# Minibinder mutations against an Immunity protein 63 domain

The target was the Immunity protein 63 domain-containing protein from Chloroflexota.

Target sequence: MMLTLSEIEARVNQLAQKIGAPQNILPTYGYSEQSARPHVEVSSVAYSYVIAERGQELSRYETFDLDELFYRIFADVTFELSIKYELTHRIKIQDSRSIHFQRQVELLSMLSPAWAERESQEHEEILKRYPFDDSASI

Starting binder sequence: MSVEEALNLIYYSVAKALLKALARGAEKFAELVKNYSRENLEMALEVAKAMYEEMKKDPENYSEFEAKVIKEIIEKLEELLK

Modelled complex:
């Protein structure tokens, strides 16, 4: 049985409070602002995480797994928070991904150790292709 | 509000795609914009060029990775828009 939009909203608000996420970077529920802000849809068979802007649907992710829905939401929320944190704490001679990746995993760990580990594995795959440029040792 | 700030309000998806690519690589950009219109791709190119010009003016505030990614995105967009 799928959760209702209001049940999803309540759970998202509870998690967002743990990491200090402002309401305006959370999704909307059942409607799109057409602003690239994600929104959540619920059908009898799936949760959908949708991005639309100016009348165009740009992406749609569907899952029947509630944990997958919340991970997608909070991977995005923590990405935005960690980018904002990195931009205000940037170290000029350091690869910006060092602070960004560390902060994103830190925030996710406050919600779910499993989500933090999952995102950390994504970061490791990126670093295999694009290793840190450790110009800090220069 | 600058013209660039007003454009970001209209094409926020472009700014978000570029920011994600700056953290994850140019292949992520291609994935994120696969459903974008020519208009959105043209805006992405304009914004990416503006970012690259900023990186050249202030190289101490940007990593080599960030500069490499934005340059790859510009090249890919220029090829797609020919």
């Amino acid at each position: 049985m799928m959760l209702t939009l209001s049940e999803i909203e309540a759970r998202v608000n509870q998690l967002a409070q743990k990491i200090g996420a402002p309401q305006n970077i959370l999704p909307t529920y059942g409607y799109s602002e057409q602003s690239a802000r994600p929104h959540v849809e619920v059908s009898s068979v799936a949760y959908s995480y949708v991005i639309a802007e100016r009348g165009q649907e740009l992406s749609r992710y569907e899952t029947f797994d509630l944990d997958e829905l919340f991970y997608r939401i909070f991977a995005d929320v923590t990405f935005e928070l960690s980018i904002k944190y990195e931009l205000t704490h940037r170290i000029k001679i350091q690869d910006s991904r060092s602070i960004h990746f560390q902060r994103q995993v830190e925030l996710l760990s406050m919600l779910s150790p499993a989500w933090a580990e999952r995102e950390s594995q994504e970061h490791e795959e990126i670093l295999k292709r694009y290793p840190f440029d450790d110009s800090a040792s220069i | 509000m600058s013209v660039e700030e007003a454009l970001n309000l209209i094409y926020y998806s472009v700014a978000k795609a570029l920011l994600k690519a700056l953290a994850r690589g140019a292949e992520k950009f291609a994935e994120l914009v696969k459903n974008y219109s020519r208009e959105n791709l043209e805006m992405a190119l304009e914004v990416a060029k503006a970012m690259y010009e900023e990186m050249k003016k202030d190289p101490e505030n940007y990593s080599e990775f960030e500069a490499k990614v934005i340059k790859e995105i510009i090249e890919k967009l220029e090829e797609l828009l020919k």

Nothing here was measured experimentally; all structures and binding effects are computational predictions.

## Binder helices 2, 3 and 5

Step 1 was R24G, and computationally this binder bound less well than the starting design. In binder helix 2, R24 had made a salt bridge with target E119, hydrogen-bonded to Q104 and rested against I126. Glycine kept only a faint touch on I126, and binder E64 also lost contact with target D133. Removing a long, charged side chain probably explained the decline, though glycine can also loosen a helix. The starting sequence remained the working design.

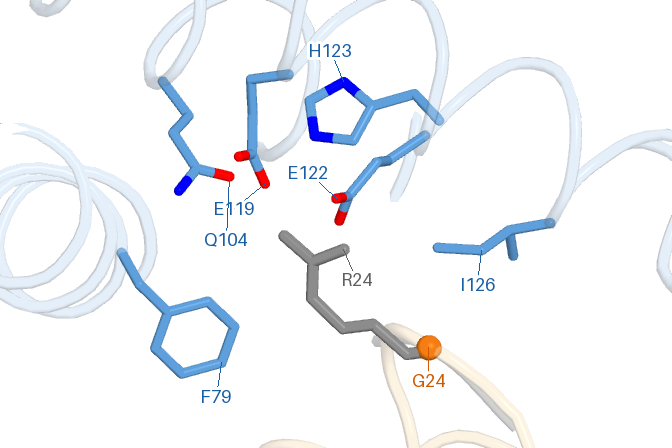
R24G beside target Q104, E119, E122 and I126, with the old side chain gray, the new one orange and target residues blue. The close-ups each come from a single predicted structure, whose polar contacts are dashed; the text counts only contacts that most of the models share.

In step 2, under E64K, the predicted affinity rose. E64, in binder helix 5, had placed its negative charge close to target D133. Lysine lay along D133, S135 and S137. Binder Y52 and K56 also reached target I138, and P59 formed a backbone hydrogen bond with S137. Relieving the repulsion apparently let the target's C-terminal tail settle against the binder. E64K entered the working design.

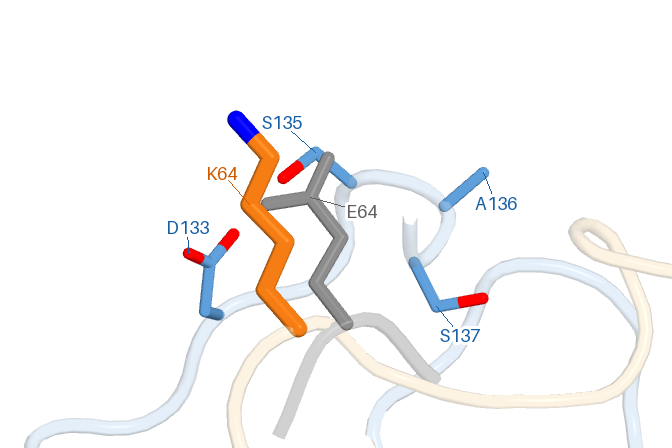
E64K with target D133, S135, A136 and S137.

Step 3 introduced A23K, predicted to make an essentially unchanged partner for the target. The helix 2 alanine had contacted target F79. Lysine kept that contact, extended to I83 and H100, made a salt bridge with E86 and hydrogen-bonded to S96. It also brought its positive charge near target R90, which may have cancelled those gains. A23 stayed.

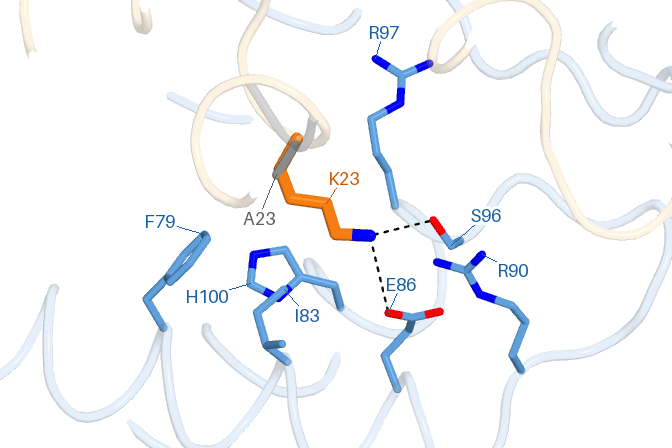
A23K among target F79, I83, E86, R90, S96 and H100.

In step 4, the A67E form performed worse in prediction than the working design. A67, in helix 5, had sat against target S137, whereas glutamate found no stable partner. The tail contacts of binder Y52, K56 and P59 disappeared as well. A larger, acidic side chain seemed to displace the tail, so alanine was retained.

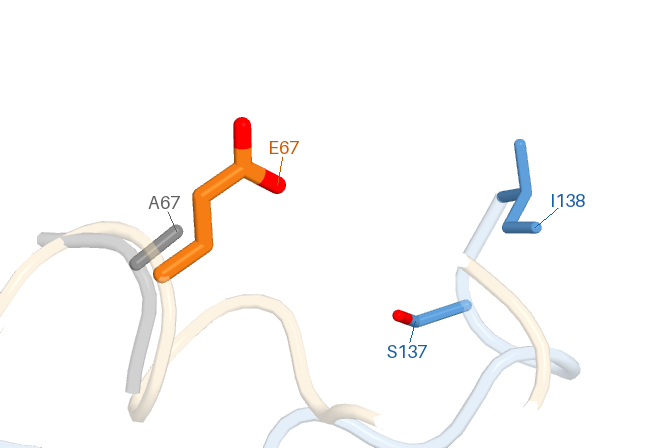
A67E next to target S137 and I138.

Step 5 was E27A, which per the model probably left recognition of the target intact. E27, in helix 3, had formed a salt bridge with target R129 and a hydrogen bond with Y130. Alanine held neither, and binder E66 lost its salt bridge with target R90. These polar pairs may have been worth little more than the interactions with water they replaced. The mutation was not carried forward.

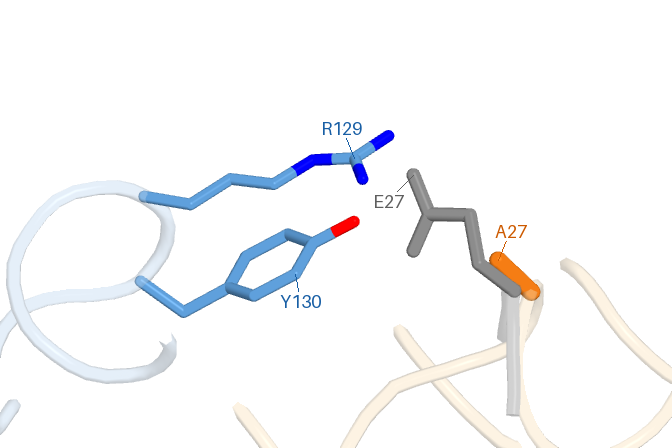
E27A opposite target R129 and Y130.

For S13R in step 6, the computed verdict on binding was strongly unfavorable. S13, in helix 2, had hydrogen-bonded to target strand residue E53 through both its backbone and its side chain. Arginine replaced these bonds with a salt bridge to E53 and contact with A36, while approaching the like-charged target R54. The site probably needed a small residue with precise hydrogen-bond geometry, for which a salt bridge was no substitute. S13 stayed.

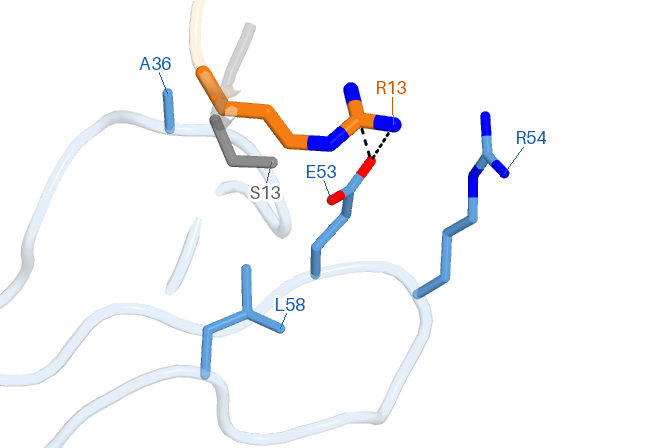
S13R with target A36, E53 and R54.

In step 7, the binder carrying L22D was computed to bind far less well than the working design. L22, in helix 2, had only grazed target R97, and with aspartate the complex could not be modelled reliably. So slight a contact could not explain the loss. Leucine may instead have supported the binder's own hydrophobic packing, which a charge would disrupt. It was retained.

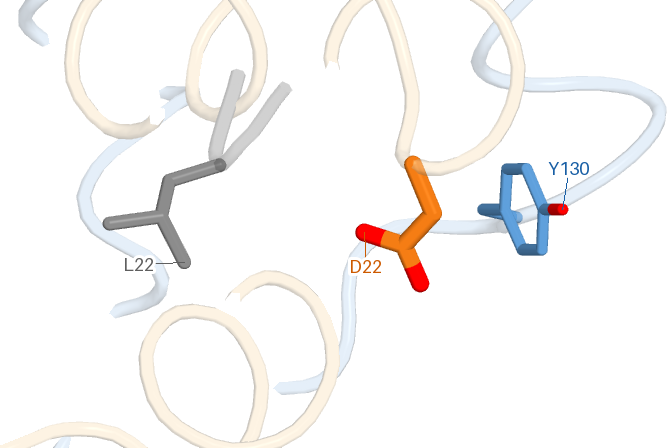
The L22D variant laid onto the earlier design's pose, with target Y130.

## Binder loops and the neighboring helices

Under E60A, in step 8, the predicted affinity hardly moved. Loop residue E60 had lain against target I93 and shared a backbone hydrogen bond with it. Alanine merely brushed K92 and A136, suggesting that the I93 contact was dispensable on its own. The working design kept E60.

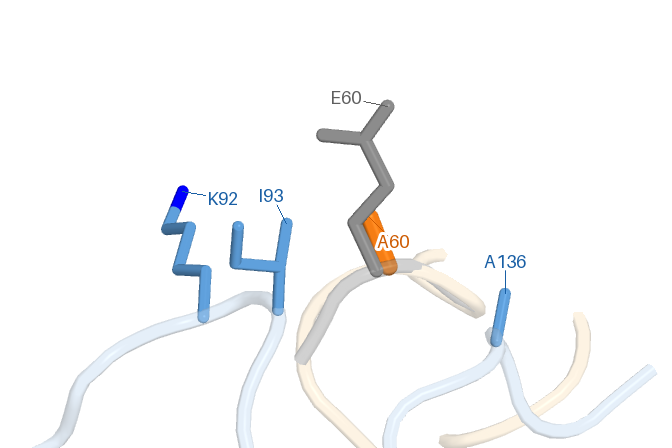
E60A near target K92, I93 and A136.

Step 9, Y11F, was predicted to give the target neither a tighter nor a looser partner. Y11, in the loop before helix 2, had made only marginal contact with target E53. Phenylalanine leaned on R54, while binder K64 lost contact with target S135. The tyrosine hydroxyl appeared to contribute little, and the mutation was set aside.

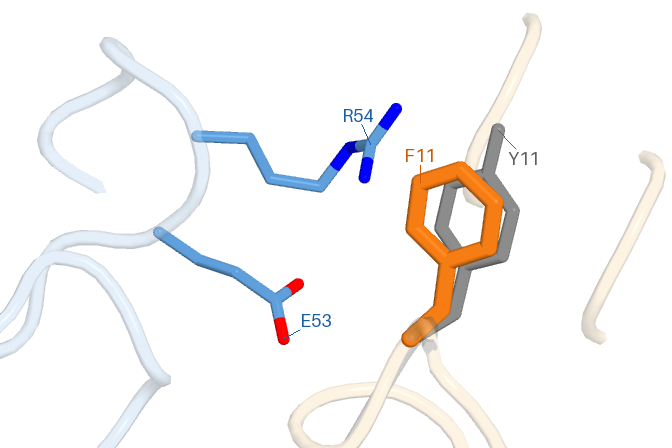
Y11F beside target E53 and R54.

In step 10, the L22Y form was modelled as performing worse than the working design. Leucine's faint contact with target R97 gave way to an equally faint one with R90. Elsewhere, binder I10, K16 and R24 gained contacts with target E80, A36 and F79, respectively, while binder E27 lost its hydrogen bond to target Y130. These shifts did not clearly explain the result. As with aspartate, the replacement may have fitted the binder's own structure less well than leucine, which stayed.

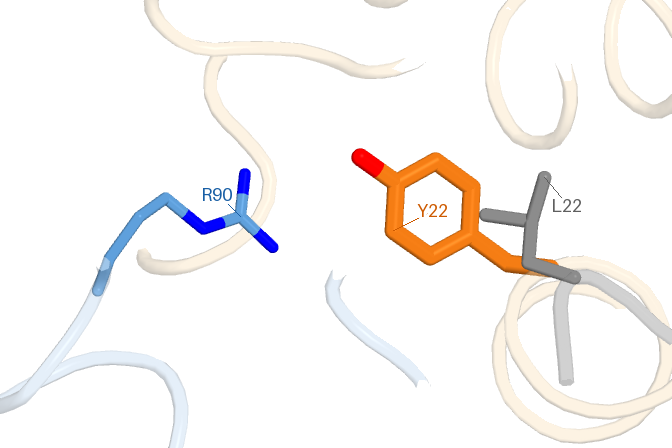
L22Y with target R90.

Step 11 was F65K, which per the model probably impaired recognition severely. The F65 ring, in helix 5, had packed against target R97 and Y130. Lysine left R97 and lay along Y130, P131 and D133. Binder V69 and E72 picked up contacts with Y130, but binder E27 lost its bond to that residue, and P59 lost its hydrogen bonds to target S137. A flexible, charged chain was probably a poor replacement for a flat, nonpolar surface here. F65 was kept.

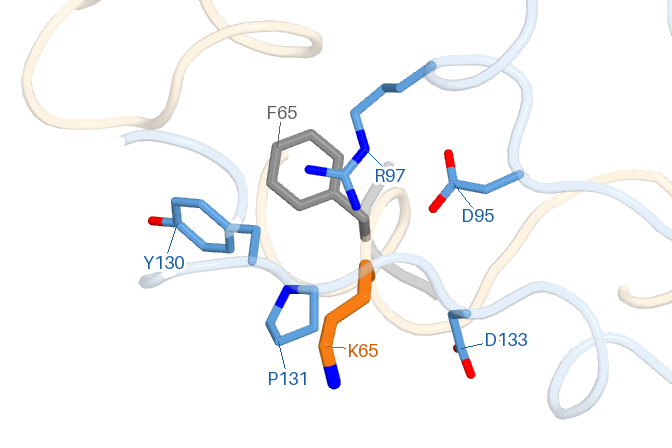
F65K among target R97, Y130, P131 and D133.

For E39K in step 12, the predicted verdict was neutral. E39, in helix 4, had scarcely reached target R54, and lysine made no lasting contact with the target. The position seemed too peripheral for its charge to matter, and the working design was unchanged.

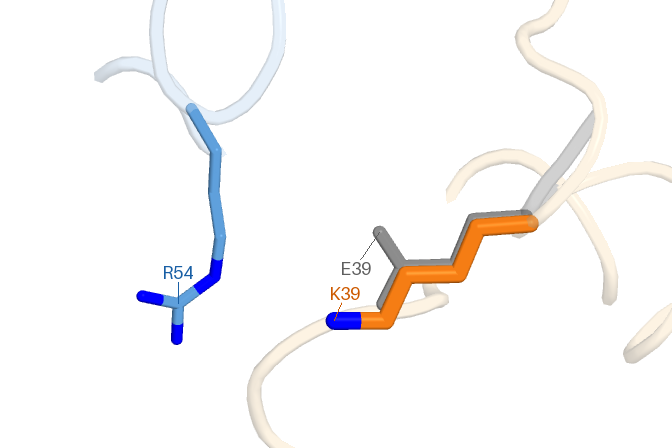
E39K near target R54.

In step 13, the binder carrying Y11H bound more favorably in the calculations than the working design. Where tyrosine had only skimmed target E53, histidine hydrogen-bonded to the backbone of N24, rested on R37 and shared a backbone hydrogen bond with A36. Binder L7, I10 and K16 also gained contacts with target L87, E80 and A36, respectively. The smaller, polar ring may have let the loop seat in a way that neither tyrosine nor phenylalanine allowed. Y11H joined E64K in the working design.

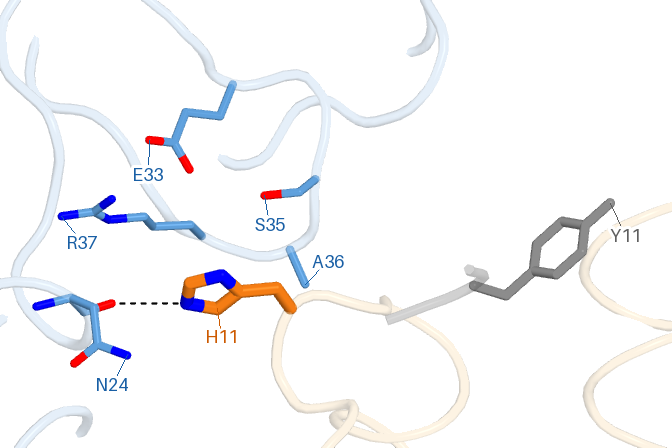
Y11H with target N24, A36 and R37, the old binder laid onto the new pose.

## The target's tail and helical face

Under K64E, the reversion in step 14, the predicted affinity fell sharply. Lysine had contacted target D133 and S135, with a backbone hydrogen bond to S135. Glutamate made a backbone hydrogen bond to D133 but again placed like charges together. Farther away, binder H11 lost its bonds to target N24 and A36, and I10 left target E80. New hydrogen bonds from binder Y12 to target E53 and binder R24 to target Q104 did not compensate. This supported the inference from step 2 that an acid beside D133 was costly, and K64 stayed.

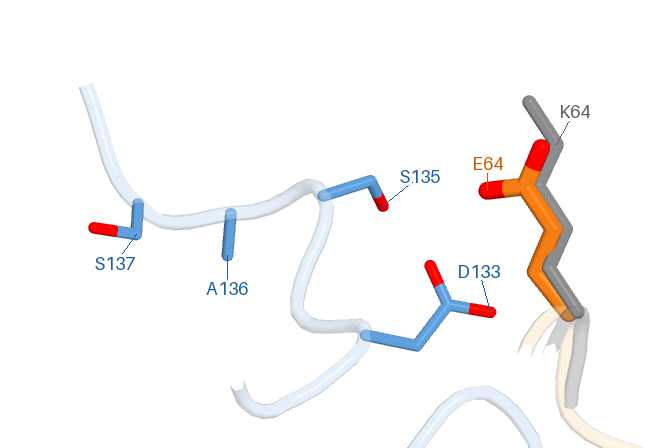
K64E with target D133, S135, A136 and S137.

Step 15 introduced R24I, predicted to make the binder a looser partner. Isoleucine preserved arginine's contact with target I126 but could not form its salt bridge with E119. Binder K20 also lost its salt bridge with target D76, although binder P59 gained contact with target I138. Together with R24G, this suggested that nonpolar contact alone was insufficient and that arginine's charge and reach mattered. R24 was retained.

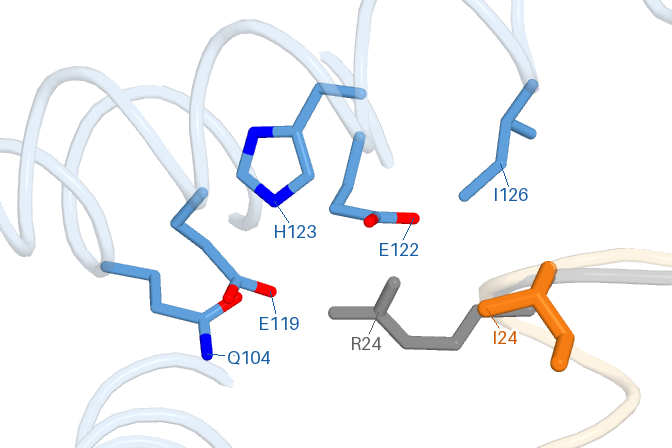
R24I facing target E119, E122 and I126.

In step 16, the F65Y form fared worse in prediction than the working design. Tyrosine packed against target R97 and Y130 just as phenylalanine had, so the contacts offered no explanation. Since lysine had also done poorly, the site may have disfavored polar groups, even a single hydroxyl. F65 stayed.

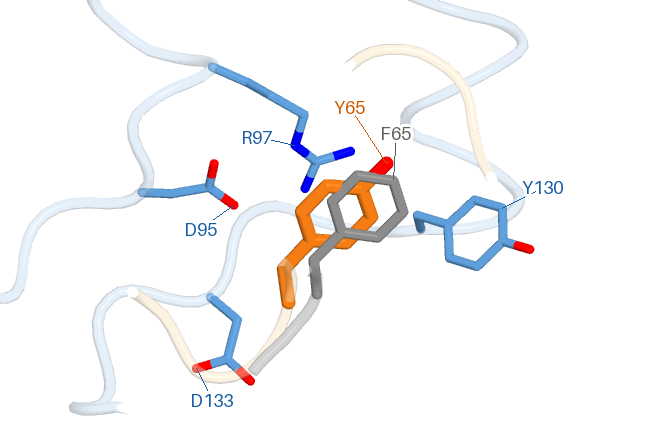
F65Y with target D95, R97, Y130 and D133.

Step 17 was L7Y, which per the model probably enhanced recognition. In binder helix 1, L7 had lain against target I83, K84 and L87. Tyrosine kept these contacts, extended to E80 and hydrogen-bonded to its backbone. The broader ring and added polar anchor apparently outweighed losses nearby: binder H11 lost its contacts with target N24 and R37, and binder K16 its hydrogen bond to target A36. L7Y entered the working design.

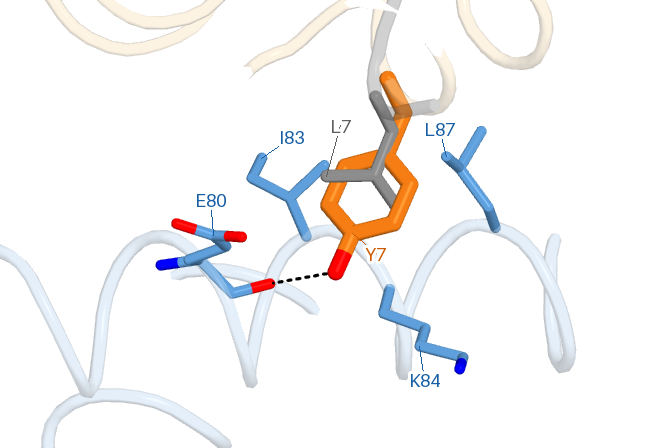
L7Y against target E80, I83, K84 and L87.

For Y62Q in step 18, the computed verdict was unfavorable. Loop residue Y62 had shared a backbone hydrogen bond with target S137, whereas glutamine held no consistent contact. Hydrogen bonds from binder P59, E60 and E27 to target S137, I93 and Y130, respectively, were also lost. Because Y62 had bonded through its backbone, its ring probably helped indirectly by holding the loop in shape. Tyrosine was kept.

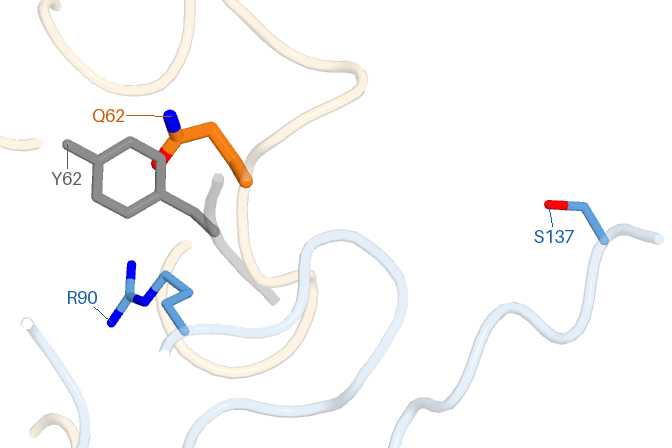
Y62Q with target R90 and S137.

## The resulting interface

The best design carried L7Y+Y11H+E64K. It was predicted to bind far better than the starting design, with a confidently modelled interface.

Final binder sequence: MSVEEAYNLIHYSVAKALLKALARGAEKFAELVKNYSRENLEMALEVAKAMYEEMKKDPENYSKFEAKVIKEIIEKLEELLK

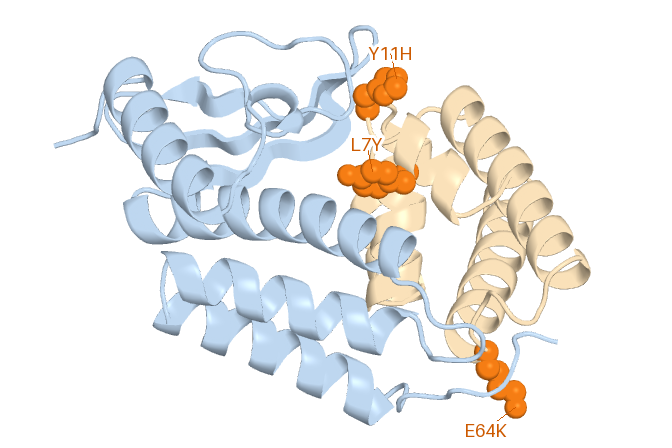
The whole final complex, with the target pale blue, the binder pale orange and side chains that differ from the start as orange spheres.

The predictions favored tyrosine at binder position 7, covering the target helix from E80 to L87, and histidine at 11, beside target A36. They favored a small hydrogen-bonding serine at 13 against target E53, and arginine at 24 reaching target E119 and E122. Toward the target's C-terminus, they preferred lysine at binder 64 beside D133, phenylalanine at 65 against R97 and Y130, and a small alanine at 67 against S137. Binder L22 and Y62 were also worth preserving, probably for structural support.

The predictions disfavored acids at binder positions 22, 64 and 67, a bulky cation at 13, loss of the arginine at 24 and polar replacements at 65. Positions 23, 27, 39 and 60 tolerated the substitutions tried, and extra contacts or salt bridges did not by themselves improve predicted binding.